# Fitting a helical minibinder to a CHRD domain

How can two helices grip a sheet whose exposed side chains mix oily rings with polar and charged groups? That is the problem posed by this CHRD domain-containing protein from Basidiomycota. All structures and binding changes here are computational predictions, not observations.

Target: MKWSALALALLPLTALAAPTNDKDWKNDHHDDKDADKWDDKHDDKQKYTDAFPFVFTSTIVAYASPDTIVNNSQVAVPGLADGWGQFAFGLNSEENVICYNISVWLRGNYSSPAVTATHIHQAVAGRAGPPRIAFPNPRILNGEDIEEFSWRRSVGCLYGPFTTGVVANGTDTGAGFTVAALEADPTGFFADTHTVQFPAGAIRGQLDFE

Starting binder: RELLDEYFKKMAELFDKQDKLAEEVKKELGLSKAEAKRLDMKVLEKQIRFFFEFVRSFQRKRR

A model of the two together, with the target as the first chain:
Amino acid sequence: MKWSALALALLPLTALAAPTNDKDWKNDHHDDKDADKWDDKHDDKQKYTDAFPFVFTSTIVAYASPDTIVNNSQVAVPGLADGWGQFAFGLNSEENVICYNISVWLRGNYSSPAVTATHIHQAVAGRAGPPRIAFPNPRILNGEDIEEFSWRRSVGCLYGPFTTGVVANGTDTGAGFTVAALEADPTGFFADTHTVQFPAGAIRGQLDFE
Amino acid sequence: RELLDEYFKKMAELFDKQDKLAEEVKKELGLSKAEAKRLDMKVLEKQIRFFFEFVRSFQRKRR
Repeated sequence: MKWSALALALLPLTALAAPTNDKDWKNDHHDDKDADKWDDKHDDKQKYTDAFPFVFTSTIVAYASPDTIVNNSQVAVPGLADGWGQFAFGLNSEENVICYNISVWLRGNYSSPAVTATHIHQAVAGRAGPPRIAFPNPRILNGEDIEEFSWRRSVGCLYGPFTTGVVANGTDTGAGFTVAALEADPTGFFADTHTVQFPAGAIRGQLDFE
Repeated sequence: RELLDEYFKKMAELFDKQDKLAEEVKKELGLSKAEAKRLDMKVLEKQIRFFFEFVRSFQRKRR
């Protein structure tokens, strides 16, 4: 396999995912121009410290597995064997914002009565409860066969007020929900995603502070 | 807001690039299923660590 000789690029690429793309700068060394002028470093640090005005208030994680699925009759049911998920959240409870990094190892089509099939639900461990936030479903990263396991990911931010598309007693189950409730008691909530084969959830995990 | 969305969009693009590189490595080296899974888990661990480090760098301390 001639590709083994190219495998040496593996370690530098993974170890130096940052170094960028200028691996042959060495021969350009003569170009120089150090800039002797100088220089206007006056505001560099100040500008950098003000570059991101948003402030997060907490970090929350859930590790989802098929072992904890409970249906709406409060009965334990099987999830997707070998499924797995990692739900990472950064919250701003003052602005009612939740940013997410959701990675899942799943197969099958998403299915839910909500606007998406990936949720935070309100319930303690061992119980089912209403969805409070619906996230964009993780997209398949590589591959086209939805019936095979693959990694899927969803990264972004959602801003309240929230809606789930599920109505209970005339009111959307996400209406009035705020991320401050997650900060008050994260273990009273779980994250999951639902598929056609596993409507009660393919994988589930309770939230906790990171 | 639009600034926050822009930062997380760039984060998603970075993660997508890392995932594509990992797939190229799997093909180029002919990795076994077990080796490919170990590579995926390493990439994922770096991605979640990057996410939380980014968030914590702008996190207000609780009292």

Each mutant is made from, and compared with, the best design so far, called the incumbent. Mutated residues are the binder's, and the residues they touch are the target's.

## The aromatic edge and Trp151

Problem: Lys37 has no steady contact, Phe58 touches target Phe52 and pairs backbones with Phe56, and Gln59 lies along Phe56 to Ser58. What follows from arginine in place of Lys37, histidine in place of Phe58 and methionine in place of Gln59?

Solution: A predicted gain makes this the incumbent. Arg37 reaches Trp151, and His58 adds packing against target Phe54 and Phe56. Together these may outweigh Gln59's lost hydrogen bond to Thr57.

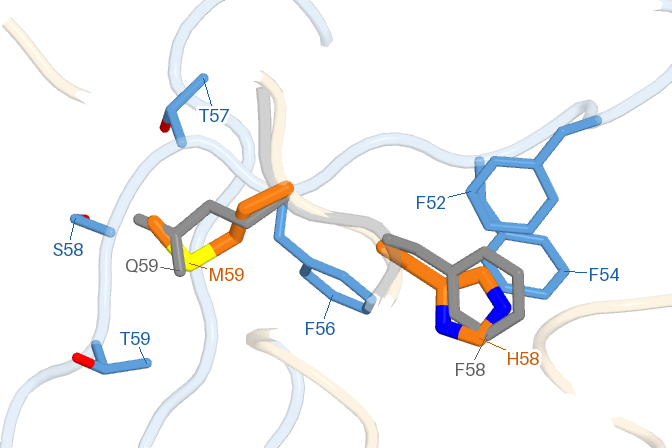
Histidine 58 and methionine 59 (orange), with the old side chains overlaid (gray), near target Phe52, Phe54 and Phe56 (blue). In every panel, a dashed line is a polar contact in that particular model; the description keeps to bonds found in a majority of the models.

Problem: Leu44 touches Trp151, and Arg56 forms a salt bridge with Glu210. What about isoleucine in place of Leu44 and lysine in place of Arg56?

Solution: Both carry forward with a predicted gain. The binder shifts, keeping those contacts, while Lys56 adds Thr59 and Arg37 adds Trp105. Similar chemistry in a different shape may fit better.

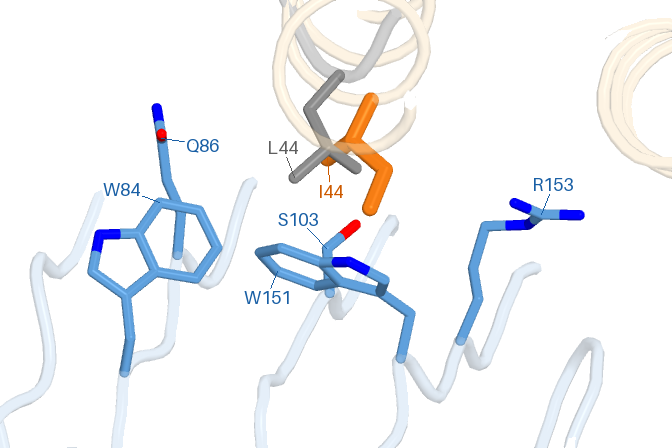
Isoleucine 44 near target Trp84 and Trp151.

## The middle of the sheet

Problem: Val25 touches Ser4, Asp40 touches Trp151, and Phe51 covers Ala88, Phe89 and Cys99 to Asn101. How do phenylalanine in place of Val25, tryptophan in place of Asp40 and leucine in place of Phe51 fare?

Solution: The predicted loss is large. Both new rings find contacts, but Leu51 keeps only Ala88, suggesting that leucine cannot span two strands as the flat ring does.

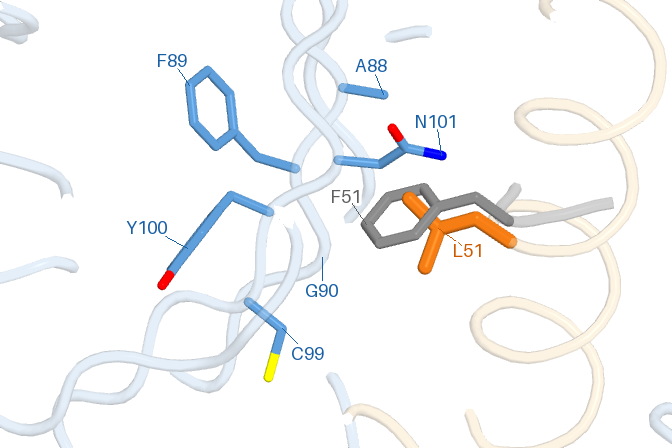
Leucine 51 near target Ala88 and Cys99.

Problem: Arg1 touches Tyr159, Lys46 grazes Ala9 and Leu13, and Phe51 spans the central strands. What comes of tyrosine in place of Arg1, valine in place of Lys46 and histidine in place of Phe51?

Solution: A large predicted loss results. Tyr1 gains a hydrogen bond to Glu95, but His51 misses Cys99 and Tyr100. A smaller, polar ring probably suits this patch poorly.

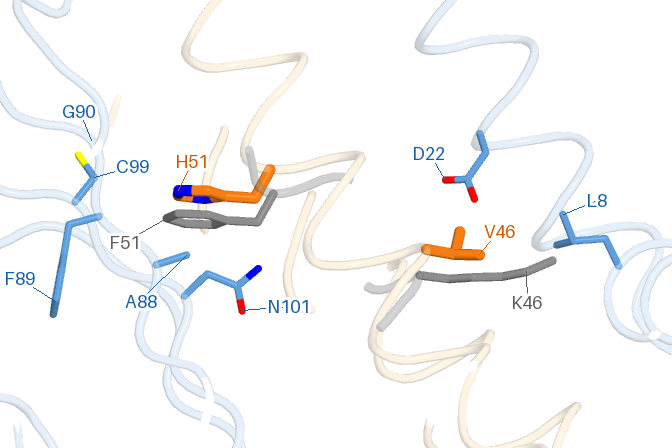
Histidine 51 and valine 46, with target Ala88, Asn101 and Leu8.

Problem: Ile44 touches Trp151, Ile48 touches Gln86, Met59 meets Phe56 and Ser58, and Lys61 has no steady partner. What happens with alanine in place of Ile44, phenylalanine in place of Ile48, and arginine in place of both Met59 and Lys61?

Solution: The mutant suffers a large predicted loss. Phe48 adds Val61, Tyr63 and Ala88, but Ala44 leaves Trp151 and the binder shifts. Moving bulk along the helix may unseat it.

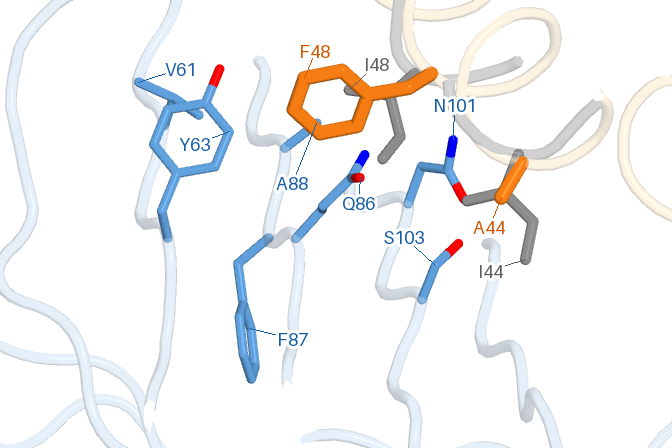
Phenylalanine 48 and alanine 44 near target Tyr63, Gln86 and Ser103.

Problem: Asp5 hydrogen-bonds to Tyr159, Ala12 touches Val155, and Phe51 covers the Ala88 patch. What about leucine in place of both Asp5 and Ala12, with glutamate in place of Phe51?

Solution: The predicted loss is large, and the binder cannot be placed reliably. Burying a charge at position 51 is a plausible cause.

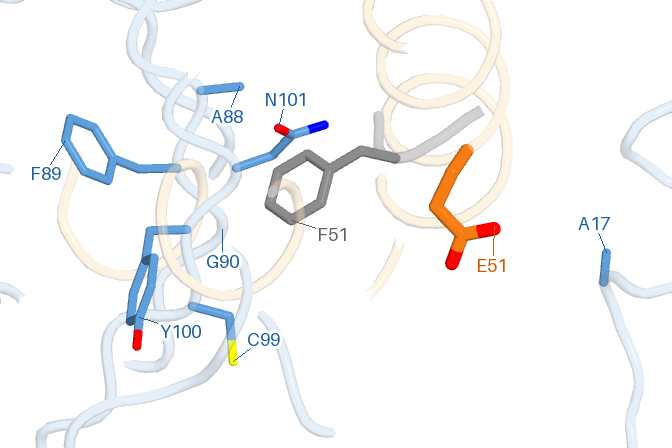
Glutamate 51, overlaid on the incumbent's pose, near target Ala88 and Cys99.

## The Cys157 strand and its surroundings

Problem: Phe8 touches Phe56, Cys99, Gly156 and Cys157; Met41 meets Trp84 and Trp151; Gln47 hydrogen-bonds to Arg153; Phe50 touches Leu13. What follows from leucine in place of Phe8, asparagine in place of Gln47, and tyrosine in place of both Met41 and Phe50?

Solution: They bring a large predicted loss. Leu8 loses Phe56 and Cys99, Tyr41 loses Trp84, and Asn47 loses Arg153. Shorter reach at positions 8 and 47 may contribute.

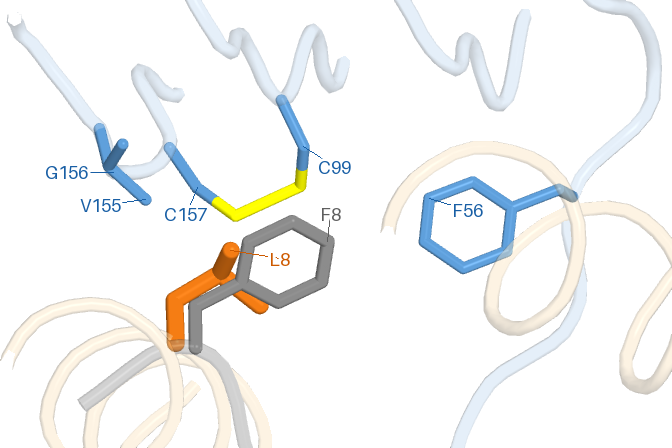
Leucine 8 near target Phe56, Cys99 and Cys157.

Problem: Leu4 touches Cys99, Cys157 and Tyr159, and Asp40 touches Trp151; Ala34 and Glu53 lack steady partners. How do valine in place of Leu4, glycine in place of Ala34, methionine in place of Asp40 and aspartate in place of Glu53 fare?

Solution: This mutant becomes the incumbent on a predicted gain. Val4 keeps Cys157 and now meets target Phe52, Pro53 and Phe54. Met40 plausibly suits Trp151's ring better than a carboxylate does, though no mutation is tested alone.

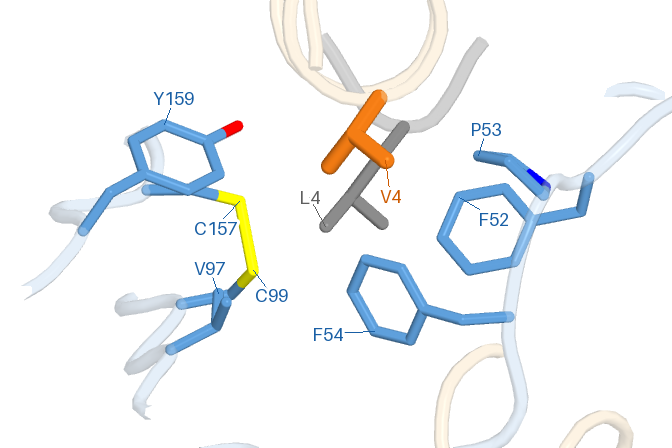
Valine 4 near target Phe52, Phe54 and Cys157.

Problem: Phe8 sits against Phe56 and Cys157, Asp19 pairs with Arg153, and Arg60 touches target Val55. What comes of leucine in place of Phe8, lysine in place of Asp19 and phenylalanine in place of Arg60?

Solution: There is a large predicted loss, with no dependable binding geometry. Lys19 may repel Arg153, compounding the removal of the ring at position 8.

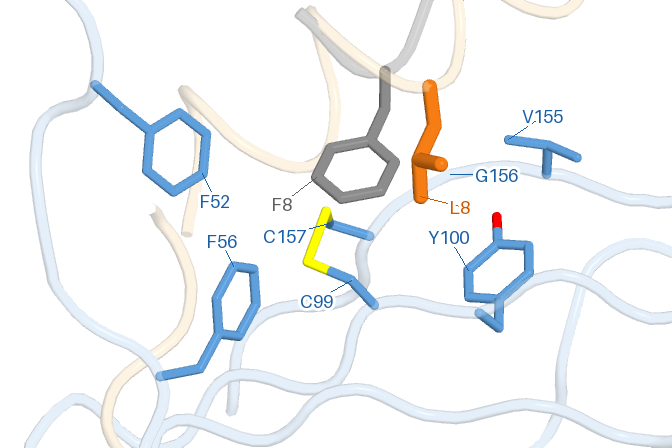
Leucine 8, overlaid on the incumbent's pose, near target Phe56 and Cys157.

## Across the sheet and along its rim

Problem: Leu39 has no steady contact, Ile48 touches Gln86, and binder Phe54 touches target Phe52. What about tyrosine in place of both Leu39 and Ile48, with valine in place of Phe54?

Solution: The result is a large predicted loss. Tyr48 hydrogen-bonds to Tyr63, but the binder shifts, and its Val54 and Val4 both miss target Phe52. Crowding at position 48 or lost edge packing could be responsible.

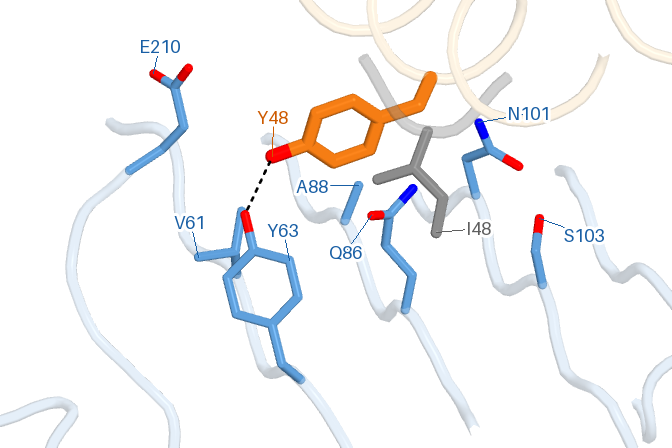
Tyrosine 48 near target Val61, Tyr63 and Gln86.

Problem: Arg1 touches Tyr159, Tyr7 meets target Pro19 and Phe52, Val25 touches Ser4, and Lys61 lacks a steady partner. What happens with methionine in place of Arg1, alanine in place of Tyr7, isoleucine in place of Val25 and glycine in place of Lys61?

Solution: Predicted binding is about level, so the incumbent stays. Met1 holds Tyr159, and binder Leu3 picks up target Phe52, perhaps compensating for the missing tyrosine.

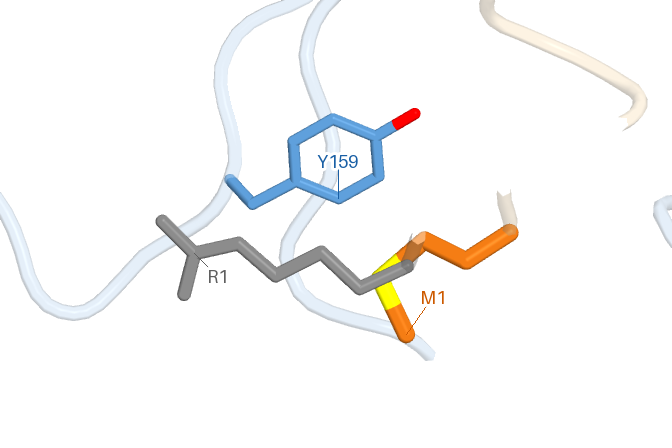
Methionine 1 beside target Tyr159.

Problem: Leu3 touches Pro53, Phe8 meets target Phe52, Phe56, Cys99 and Cys157, Ala12 touches Val155, and Val43 grazes Leu8 and Leu11. How do methionine in place of Leu3, histidine in place of Phe8, glutamate in place of Ala12 and tyrosine in place of Val43 fare?

Solution: They produce a large predicted loss. His8 hydrogen-bonds to Cys157's backbone but leaves both phenylalanines, and binder Asp16 loses its salt bridge to Arg153. Polar groups at positions 8 and 12 probably mismatch this oily stretch.

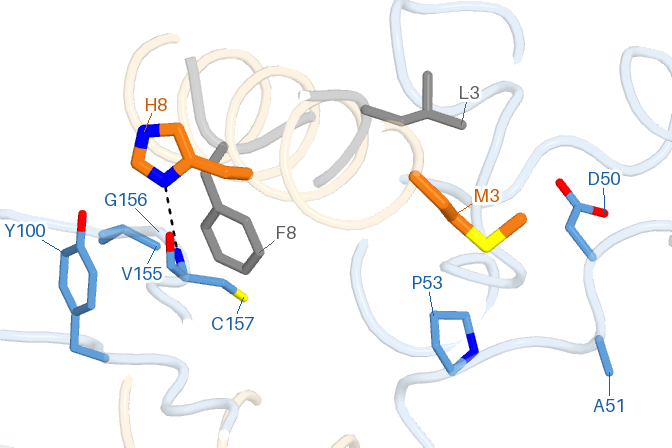
Histidine 8 and methionine 3, with target Cys157 and Pro53.

Problem: Leu3 touches Pro53, Ile48 touches Gln86, and Met59 meets Phe56 and Ser58. What follows from phenylalanine in place of Leu3, tryptophan in place of Ile48 and leucine in place of Met59?

Solution: The mutant shows a predicted loss. Trp48 spreads onto Val61, Tyr63, Phe87 and Ala88, yet binder Lys56 loses Thr59, as in every mutant with a ring at 48. Bulk here may disturb packing farther along the helix.

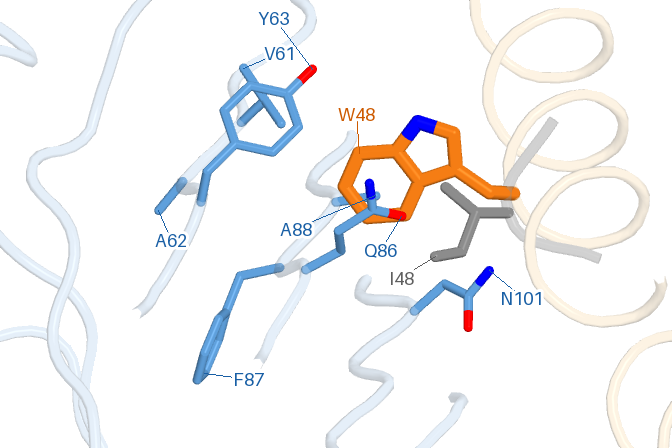
Tryptophan 48 near target Val61, Tyr63 and Gln86.

Problem: Phe8 lies against Phe56 and Cys157, Phe15 touches Arg153 and Val155, and binder Phe52 covers Thr59 to Val61, Ala88 and Glu210. What about leucine in place of Phe8, tryptophan in place of Phe15 and lysine in place of Phe52?

Solution: A large predicted loss leaves the binder's placement uncertain. Removing a well-packed ring from each helix likely costs too much.

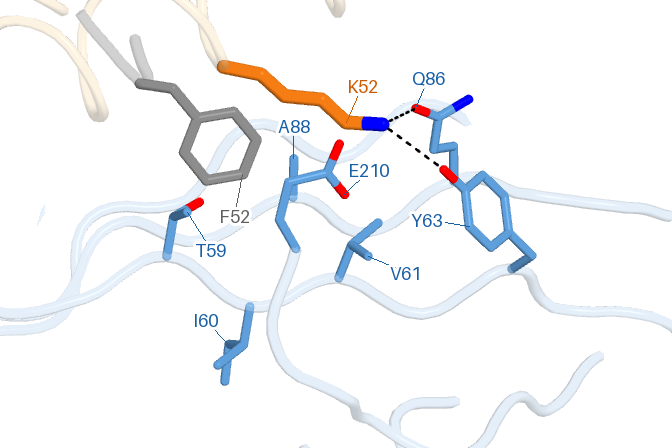
Lysine 52, overlaid on the incumbent's pose, near target Val61 and Glu210.

Problem: Lys46 grazes Leu11, and Arg49 has no steady partner. What comes of glutamate in place of Lys46 and lysine in place of Arg49?

Solution: Predicted binding is essentially unchanged, and the incumbent remains. Neither new residue makes steady contact, which probably explains the tolerance.

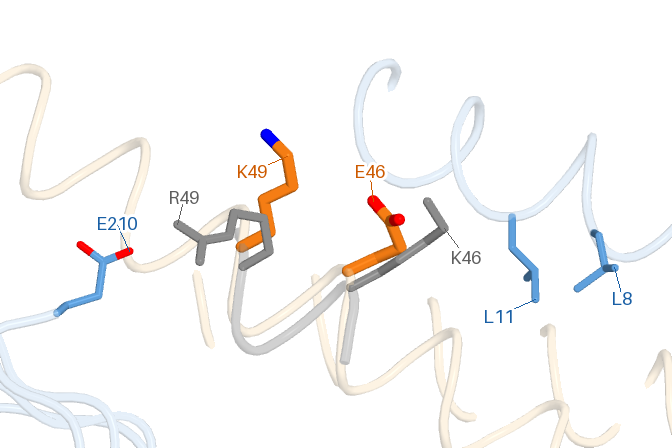
Glutamate 46 and lysine 49, with target Leu8, Leu11 and Glu210.

## What this target wants

The best design carries Val4, Gly34, Arg37, Met40, Ile44, Asp53, Lys56, His58 and Met59. It shows a large predicted gain over the start, with a confidently modelled interface.

Final binder: RELVDEYFKKMAELFDKQDKLAEEVKKELGLSKGEARRLMMKVIEKQIRFFFDFVKSHMRKRR

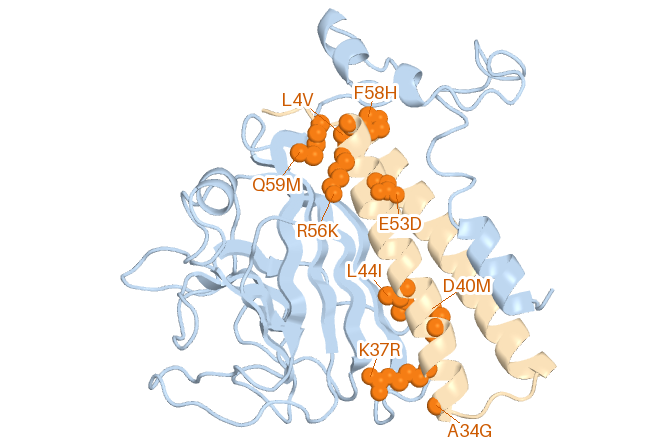
The final complex, with the target pale blue, the binder pale orange and the mutated side chains as orange spheres.

Because the mutations come in groups, lessons about single positions are inferences. The predictions favor phenylalanines at binder positions 8, 51 and 52, lying across the sheet. They favor keeping Asp16, Asp19 and Gln47 as polar partners for target Arg153, and surrounding target Trp151 with Arg37 and nonpolar side chains at 40, 41 and 44. Binder Val4, Phe54 and His58 cover the aromatic edge, while Lys56 pairs with target Glu210.

The predictions disfavor smaller or polar replacements for the central phenylalanines, a positive charge facing target Arg153, and rings at binder position 48, where compact isoleucine fares better despite touching less of the target.